Shaping a minibinder for a phytanoyl-CoA dioxygenase

The target is a phytanoyl-CoA dioxygenase from Alteromonadales, or possibly one domain of it, and the binder is a helical miniprotein of 64 residues.

Target sequence: MTLDQGYSENGYCLVKQFIHGAELIALREIALRCHASWITTNQAFYRTGAVNAAYLTNGEHINEVDRLTLFKLIASKQLQLQIQKVFDHPPAFMNTQLFFNPNNKKQKNYWHRDSQYHLNIEQQERALQGADVVHFRIALNDEPGIEVVPKSHKNWDTEEELSVRMQTNRRVNSDELSSGKLIPLHAGDLLIFSANMIHRGVYGLDRLSLDILLCDAVPELLEFAQEDCLPQPEVSKYLPHPEVFELTRKLKNNH

Starting binder: MKYLTKDEMQEVIGEFLQEFNLIGNPYMRELSFKLLKAILENDQKVTKEEFIELLKEIKKKHFR

Folding the sequences together gives this model.
Amino acid sequence: MTLDQGYSENGYCLVKQFIHGAELIALREIALRCHASWITTNQAFYRTGAVNAAYLTNGEHINEVDRLTLFKLIASKQLQLQIQKVFDHPPAFMNTQLFFNPNNKKQKNYWHRDSQYHLNIEQQERALQGADVVHFRIALNDEPGIEVVPKSHKNWDTEEELSVRMQTNRRVNSDELSSGKLIPLHAGDLLIFSANMIHRGVYGLDRLSLDILLCDAVPELLEFAQEDCLPQPEVSKYLPHPEVFELTRKLKNNH
Amino acid sequence: MKYLTKDEMQEVIGEFLQEFNLIGNPYMRELSFKLLKAILENDQKVTKEEFIELLKEIKKKHFR
């Protein structure tokens, strides 16, 4: 087991130029087609301040060839090598997301832990010691990047951090954090970070990133996965490492 | 009494998610849009108040 110490200690690690050349160009074009289709269908919602689309592999906004390319990436040997650095047991596939700039100029960056969306404070604190969810985020264009609070994947909030992300004590979640660290991203970079981290996206430039979410294979986390986002068995046999999808299917079917 | 259009339902979803600090949550958004699609596919008519109550019901079911 050759776990990455940077990820373990800090909650993230950056892999420069994970994808490049023709592969990067092809992936960027898939993302642009998906984004355009998503905007066409969701224009009114997009105007409210949306900064991402998700569940990309359900096929609503990508054609079958592009969908297969995403499955091949998720199940690729090159991603598997990175997965092995941060998971000590085989993970399950959760989701794909596409991050972009908000159409609404008033939409601000916001500090959050992903778990706060569905857990109360006591549960969030316990979650830091529990199962992990990991973002594998690939920048497709140069972008300002992601701000994180290093080590926050295992360490509970300071008073300032909690007040900001939960918007208490006259703080708002768009306030600056003194503990924040910006991680700039160039096209082709892979940022691996724990969903437990206090983090926020930074809007600007031609922000466009593909995010692959994998998690420890526990039933409660796979509630957030959708079966229609998985490859059919006939597709899976062409994938180098289909285990991430197979584990998701197994756990959702046994629920 | 005014029934929401598709665009108005999308606006309500956006406003709802922002009010509850869920704008970035893909799961709640997915469930919200599935509700919208079901309403349209069944030719149902809903007021803003009715639609918000349905969204609250979804949120309540998935909060732990």

The site on the target includes a helix carrying Ala44 and Phe45, a strand carrying Asn52 and Ala54, loop residue Tyr110, and helical patches at Tyr117 and His118 and at Glu223 and Phe224. Every structure and effect on binding here is computed, not measured. Each round mutates the parent sequence, the best binder so far. Mutations always belong to the binder, and their contact partners to the target.

Round 1. Binder Phe33 rests on target Phe45, and Phe63 on target His118. Do p.Phe33Tyr and p.Phe63Trp hurt binding? Prediction: yes, badly. Tyr33 adds a hydrogen bond to target Asn42 and Trp63 reaches Tyr117, but binder Asp7 and Gln10 lose contacts with Ala44 and Phe45. The added hydroxyl may displace the first helix.

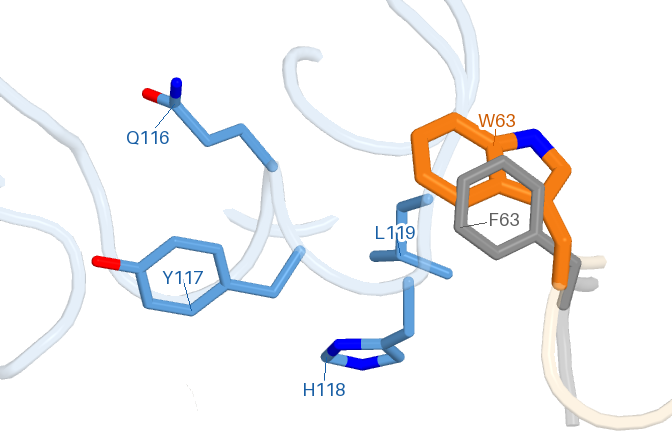
The p.Phe63Trp mutation near target Tyr117 and His118, with the old side chain gray, the new one orange and target residues blue. Here and below, any dashes link polar atoms that lie close in one sampled model; the text follows the consensus of the predictions, so the two can differ.

Round 2. Binder Leu22 lies against target Tyr117, and Tyr27 against Glu223 and Phe224. If I introduce p.Leu22Tyr and p.Tyr27Arg, does binding go down? Prediction: yes, it drops. Both new residues keep an aromatic neighbour and add a hydrogen bond to target backbone, Tyr22 at Tyr117 and Arg27 at Glu223. These contacts do not explain the loss.

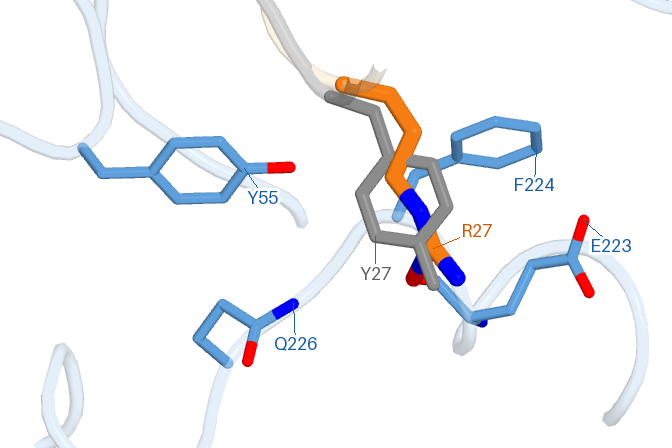
The p.Tyr27Arg mutation beside target Glu223 and Phe224.

Round 3. Binder Tyr27 touches target Glu223 and Phe224, while Phe63 touches His118. What verdict would you give p.Tyr27Phe with p.Phe63Tyr? Prediction: unfavourable; binding goes down. Phe27 keeps both partners and Tyr63 adds Tyr117, but binder Asn21 loses its hydrogen bond to target Gln167. Which mutation is responsible is unclear.

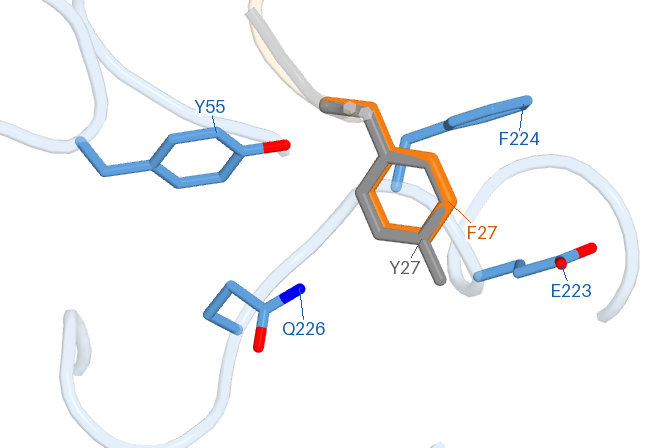
The p.Tyr27Phe mutation beside target Glu223 and Phe224.

Round 4. In the binder's first loop, Gly24 only grazes target Asn52, Tyr110 and Tyr117, and Asn25 meets Tyr117. Do p.Gly24Gln and p.Asn25Tyr hurt binding? Prediction: no, they help. Gln24 settles against target Val51 and Tyr110, its backbone bonding to Asn52, while Tyr25 lays a ring against Tyr117. Filling the space beside the loop probably outweighs a few contacts lost elsewhere. Both mutations enter the parent sequence.

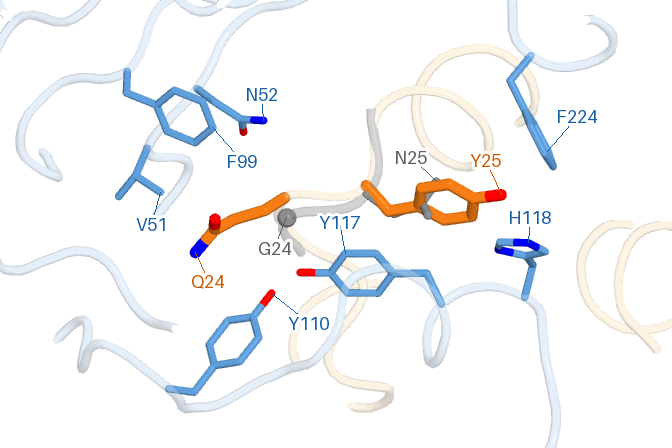
The p.Gly24Gln and p.Asn25Tyr mutations among target Val51, Asn52, Tyr110 and Tyr117.

Round 5. Binder Gln24 now contacts target Val51, Asn52 and Tyr110, and Phe33 still meets Phe45. If I introduce p.Gln24Phe and p.Phe33Leu, does binding go down? Prediction: yes, it falls. Phe24 adds target Ala50 and Leu33 keeps Phe45, yet binder Asp7, Gln10 and Leu17 lose contacts with Ala44 and Phe45. A rigid ring at position 24 may shift the first helix.

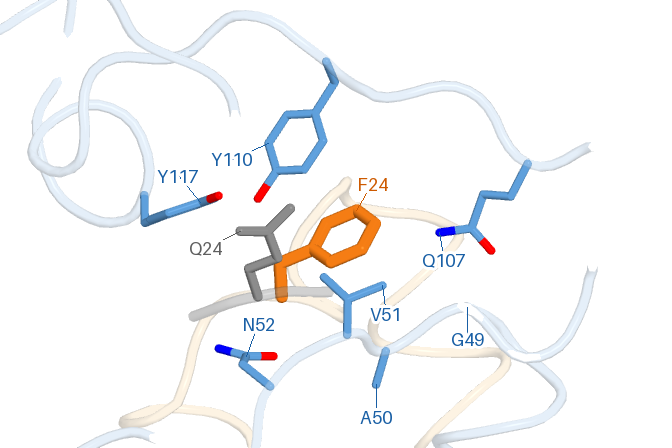
The p.Gln24Phe mutation near target Ala50, Val51 and Tyr110.

Round 6. Binder Glu11 skims target Ala44, Arg47 and Thr48, and Tyr27 leans on Phe224. What verdict would you give p.Glu11Tyr with p.Tyr27Gln? Prediction: neutral; binding is flat. Tyr11 reaches target Thr48 and Gln27 retains Phe224, suggesting that a ring is optional at position 27. The parent sequence stays.

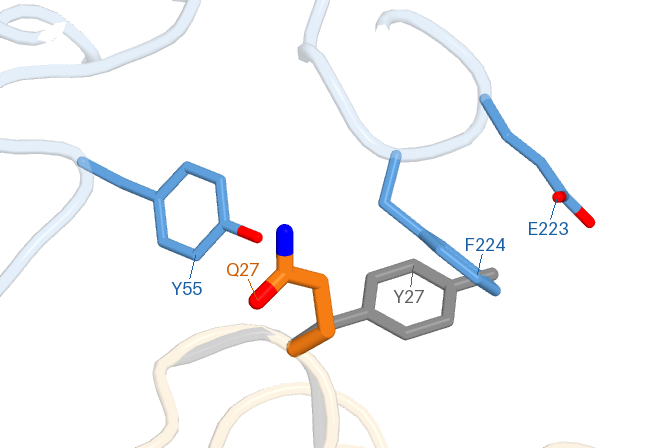
The p.Tyr27Gln mutation beside target Glu223 and Phe224.

Round 7. Binder Ile23 and Phe33 both press against target Phe45. Do p.Ile23Thr and p.Phe33Pro hurt binding? Prediction: yes, severely. The smaller, polar Thr23 leaves Phe45, and binder Gln10 loses part of its hold. Pro33 still reaches Phe45, but proline cannot donate a backbone hydrogen bond and may distort the second helix.

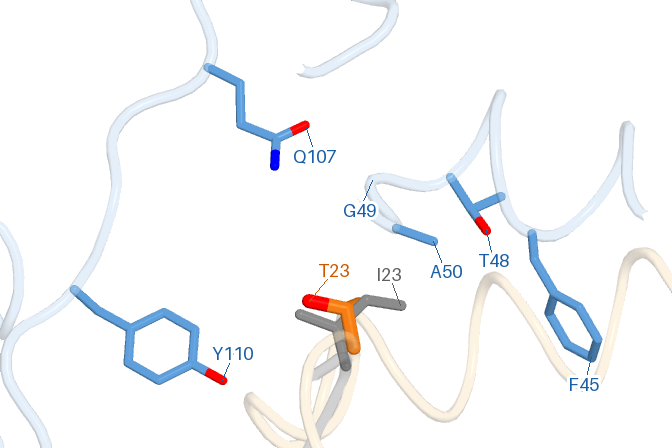
The p.Ile23Thr mutation near target Phe45, Gly49 and Ala50.

Round 8. Binder Gln24 contacts target Val51, Asn52 and Tyr110, while Pro26 sits against Ala54, Tyr55 and Gln97. If I introduce p.Gln24Leu and p.Pro26Ala, does binding go down? Prediction: no, it holds steady. Leu24 lies against target Tyr110 and Tyr117, and Ala26 makes only faint contact. New hydrophobic packing may offset what is lost. Neither mutation is kept.

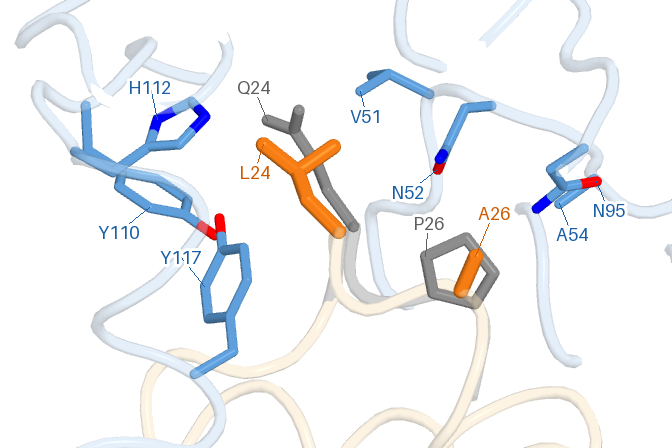
The p.Gln24Leu and p.Pro26Ala mutations near target Ala54, Tyr110 and Tyr117.

Round 9. Binder Tyr27 touches target Phe224, and the terminal Arg64 has no lasting partner in this parent sequence. What verdict would you give p.Tyr27Trp with p.Arg64Val? Prediction: neutral; binding barely moves. Trp27 extends to target Gln226 and Val64 remains free, so position 27 seems to have room for bulk without rewarding it. The pair is dropped.

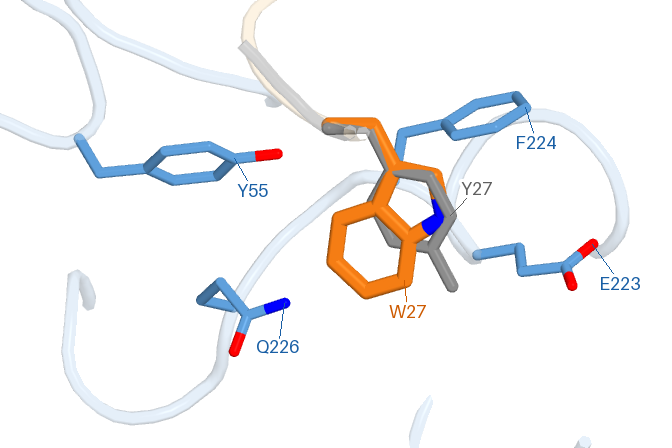
The p.Tyr27Trp mutation beside target Phe224 and Gln226.

Round 10. Binder Gln10 hydrogen-bonds to the backbone of target Thr41, Ala44 and Phe45, and Tyr25 rests on Tyr117. Do p.Gln10Ile and p.Tyr25Phe hurt binding? Prediction: yes, greatly. Phe25 gains target His118 and Phe224, but Ile10 merely brushes Ala44, and binder Leu17 leaves Phe45. Isoleucine has no amide to supply those bonds, which probably unseats the first helix.

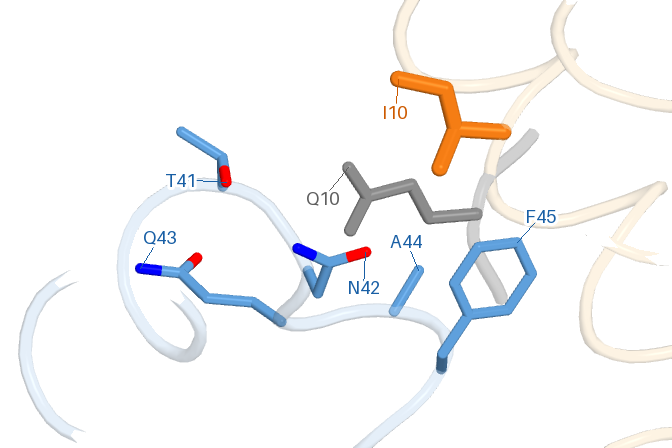
The p.Gln10Ile mutation facing target Thr41, Ala44 and Phe45.

Round 11. Binder Gln10 bonds to that same stretch of backbone, and Leu17 meets target Phe45. If I introduce p.Gln10Trp and p.Leu17Tyr, does binding go down? Prediction: yes, it drops sharply. Both rings touch Phe45, but Trp10 hydrogen-bonds only to target Thr41. An indole seems a poor substitute for the amide, though Tyr17 may share the blame.

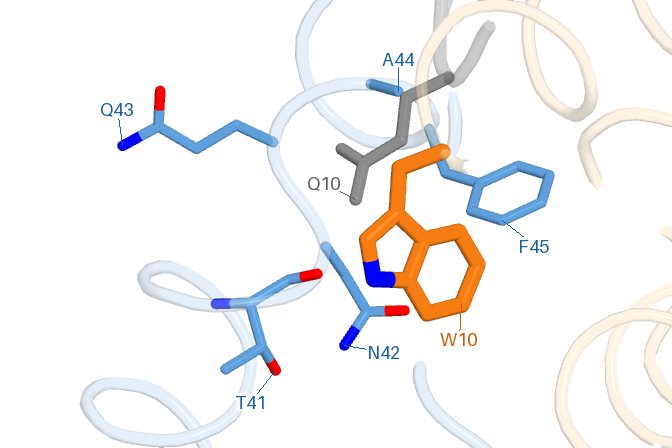
The p.Gln10Trp mutation facing target Thr41, Ala44 and Phe45.

Round 12. Binder Ile13 lies against target Phe45, and Pro26 against Ala54, Tyr55 and Gln97. What verdict would you give p.Ile13Glu with p.Pro26Thr? Prediction: strongly unfavourable; binding goes down. The binder can no longer be placed reliably, so its contacts are unknown. Burying a charge against Phe45 is a plausible cause.

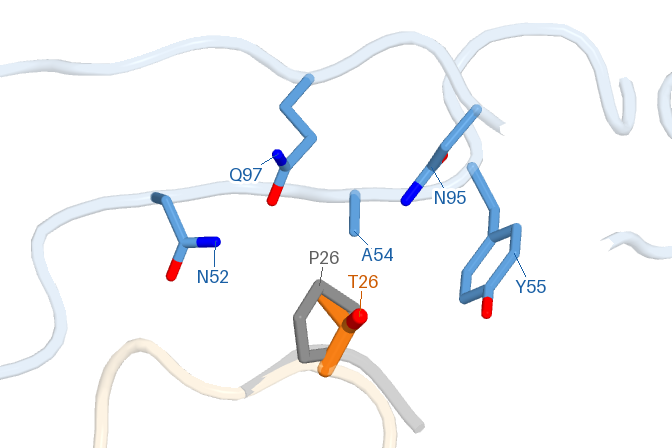
The p.Pro26Thr mutation with target Ala54, Tyr55 and Gln97.

Round 13. Binder Leu17 touches target Phe45, while Arg64 has no settled contact. Do p.Leu17Ala and p.Arg64Leu hurt binding? Prediction: yes, heavily. Ala17 falls short of the target, binder Gln10 stops packing against Phe45, and Leu64 only grazes His118. Since Val64 appears tolerated in round 9, a gap beside Phe45 is the likelier cause.

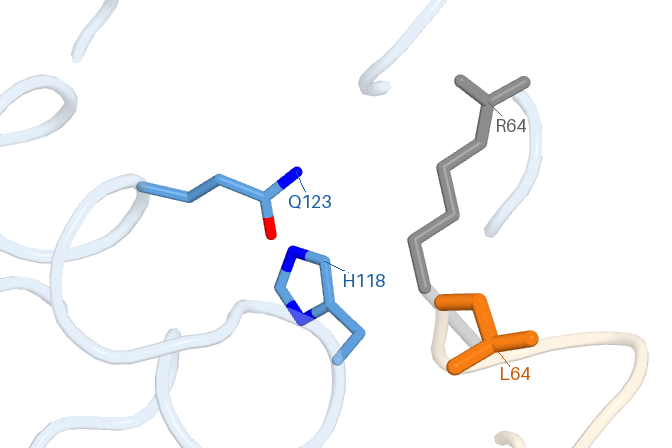
The p.Arg64Leu mutation near target His118 and Gln123.

Round 14. Binder Tyr25 rests on target Tyr117, and Arg64 is still unpartnered. If I introduce p.Tyr25Leu and p.Arg64Asn, does binding go down? Prediction: yes, it declines. Leu25 keeps Tyr117 and Asn64 bonds to the His118 backbone, but binder Gln18 and Asn21 lose hydrogen bonds to target Gln107 and Asn173. Tyrosine may seat the loop better than leucine does.

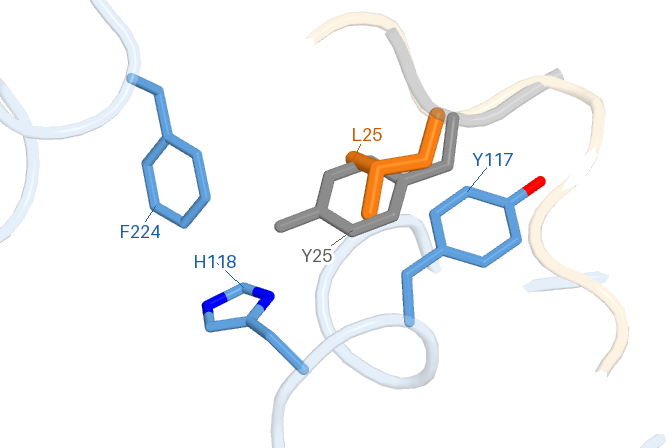
The p.Tyr25Leu mutation near target Tyr117, His118 and Phe224.

Round 15. In the second helix, binder Arg29 hydrogen-bonds to target Asn52 and, like Phe33, touches Phe45. What verdict would you give p.Arg29Gln with p.Phe33Leu? Prediction: favourable; binding goes up. Gln29 keeps both partners and adds packing and a hydrogen bond to backbone at target Ala54. Leu33 retains Phe45, and binder Lys6 now bonds to the Thr41 backbone. A compact amide may suit this strand better than arginine. Leu33 also appears in the losing pair of round 5, so its own contribution is uncertain. Both mutations join the parent sequence.

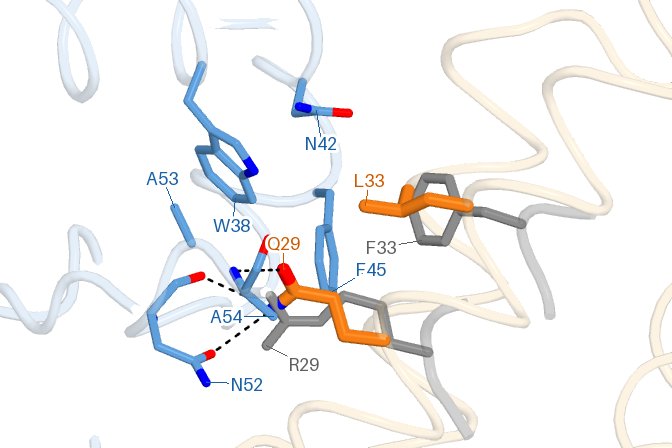
The p.Arg29Gln and p.Phe33Leu mutations near target Phe45, Asn52 and Ala54.

Round 16. Binder Gln18 hydrogen-bonds to target Thr48 and Gln107, and Phe63 covers His118, Leu119 and Asn120. Do p.Gln18Asn and p.Phe63Val hurt binding? Prediction: no, binding is essentially unchanged. Asn18 preserves both bonds, while Val63 makes little contact and binder His62 and Arg64 lose their hydrogen bonds. The tail probably contributes little. The parent sequence stands.

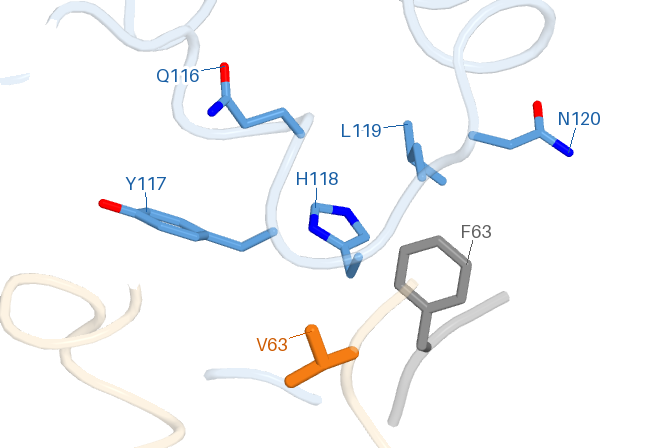
The p.Phe63Val mutation near target His118, Leu119 and Asn120.

The best design is that of round 15, carrying p.Gly24Gln, p.Asn25Tyr, p.Arg29Gln and p.Phe33Leu. It is predicted to bind far better than the starting binder, with a confidently modelled interface.

Final binder: MKYLTKDEMQEVIGEFLQEFNLIQYPYMQELSLKLLKAILENDQKVTKEEFIELLKEIKKKHFR

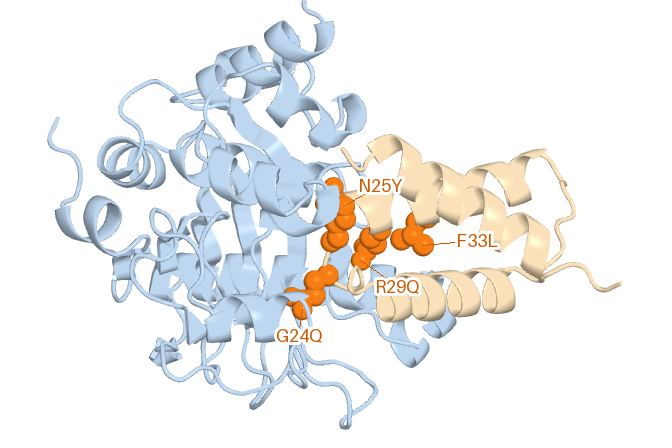
The final complex, with the target pale blue, the binder pale orange and side chains that differ from the start as orange spheres.

What does this target want? Because mutations come in pairs, preferences at single positions are inferences. The predictions favour surrounding target Phe45 with aliphatic side chains: binder Ile13, Leu17, Ile23 and Leu33. They favour glutamine at binder positions 10 and 29, where an amide can bond to exposed target backbone. In the loop they favour Gln24 against target Tyr110, with leucine a possible alternative, and Tyr25 against target Tyr117. Binder position 18 accepts either amide, position 27 tolerates glutamine or tryptophan, and the tail appears to matter less.

The predictions argue against replacing binder Gln10, putting small, polar or charged side chains in the hydrophobic cluster around target Phe45, and placing proline at binder position 33. Extra aromatic contact elsewhere does not appear to compensate for loosening the first helix.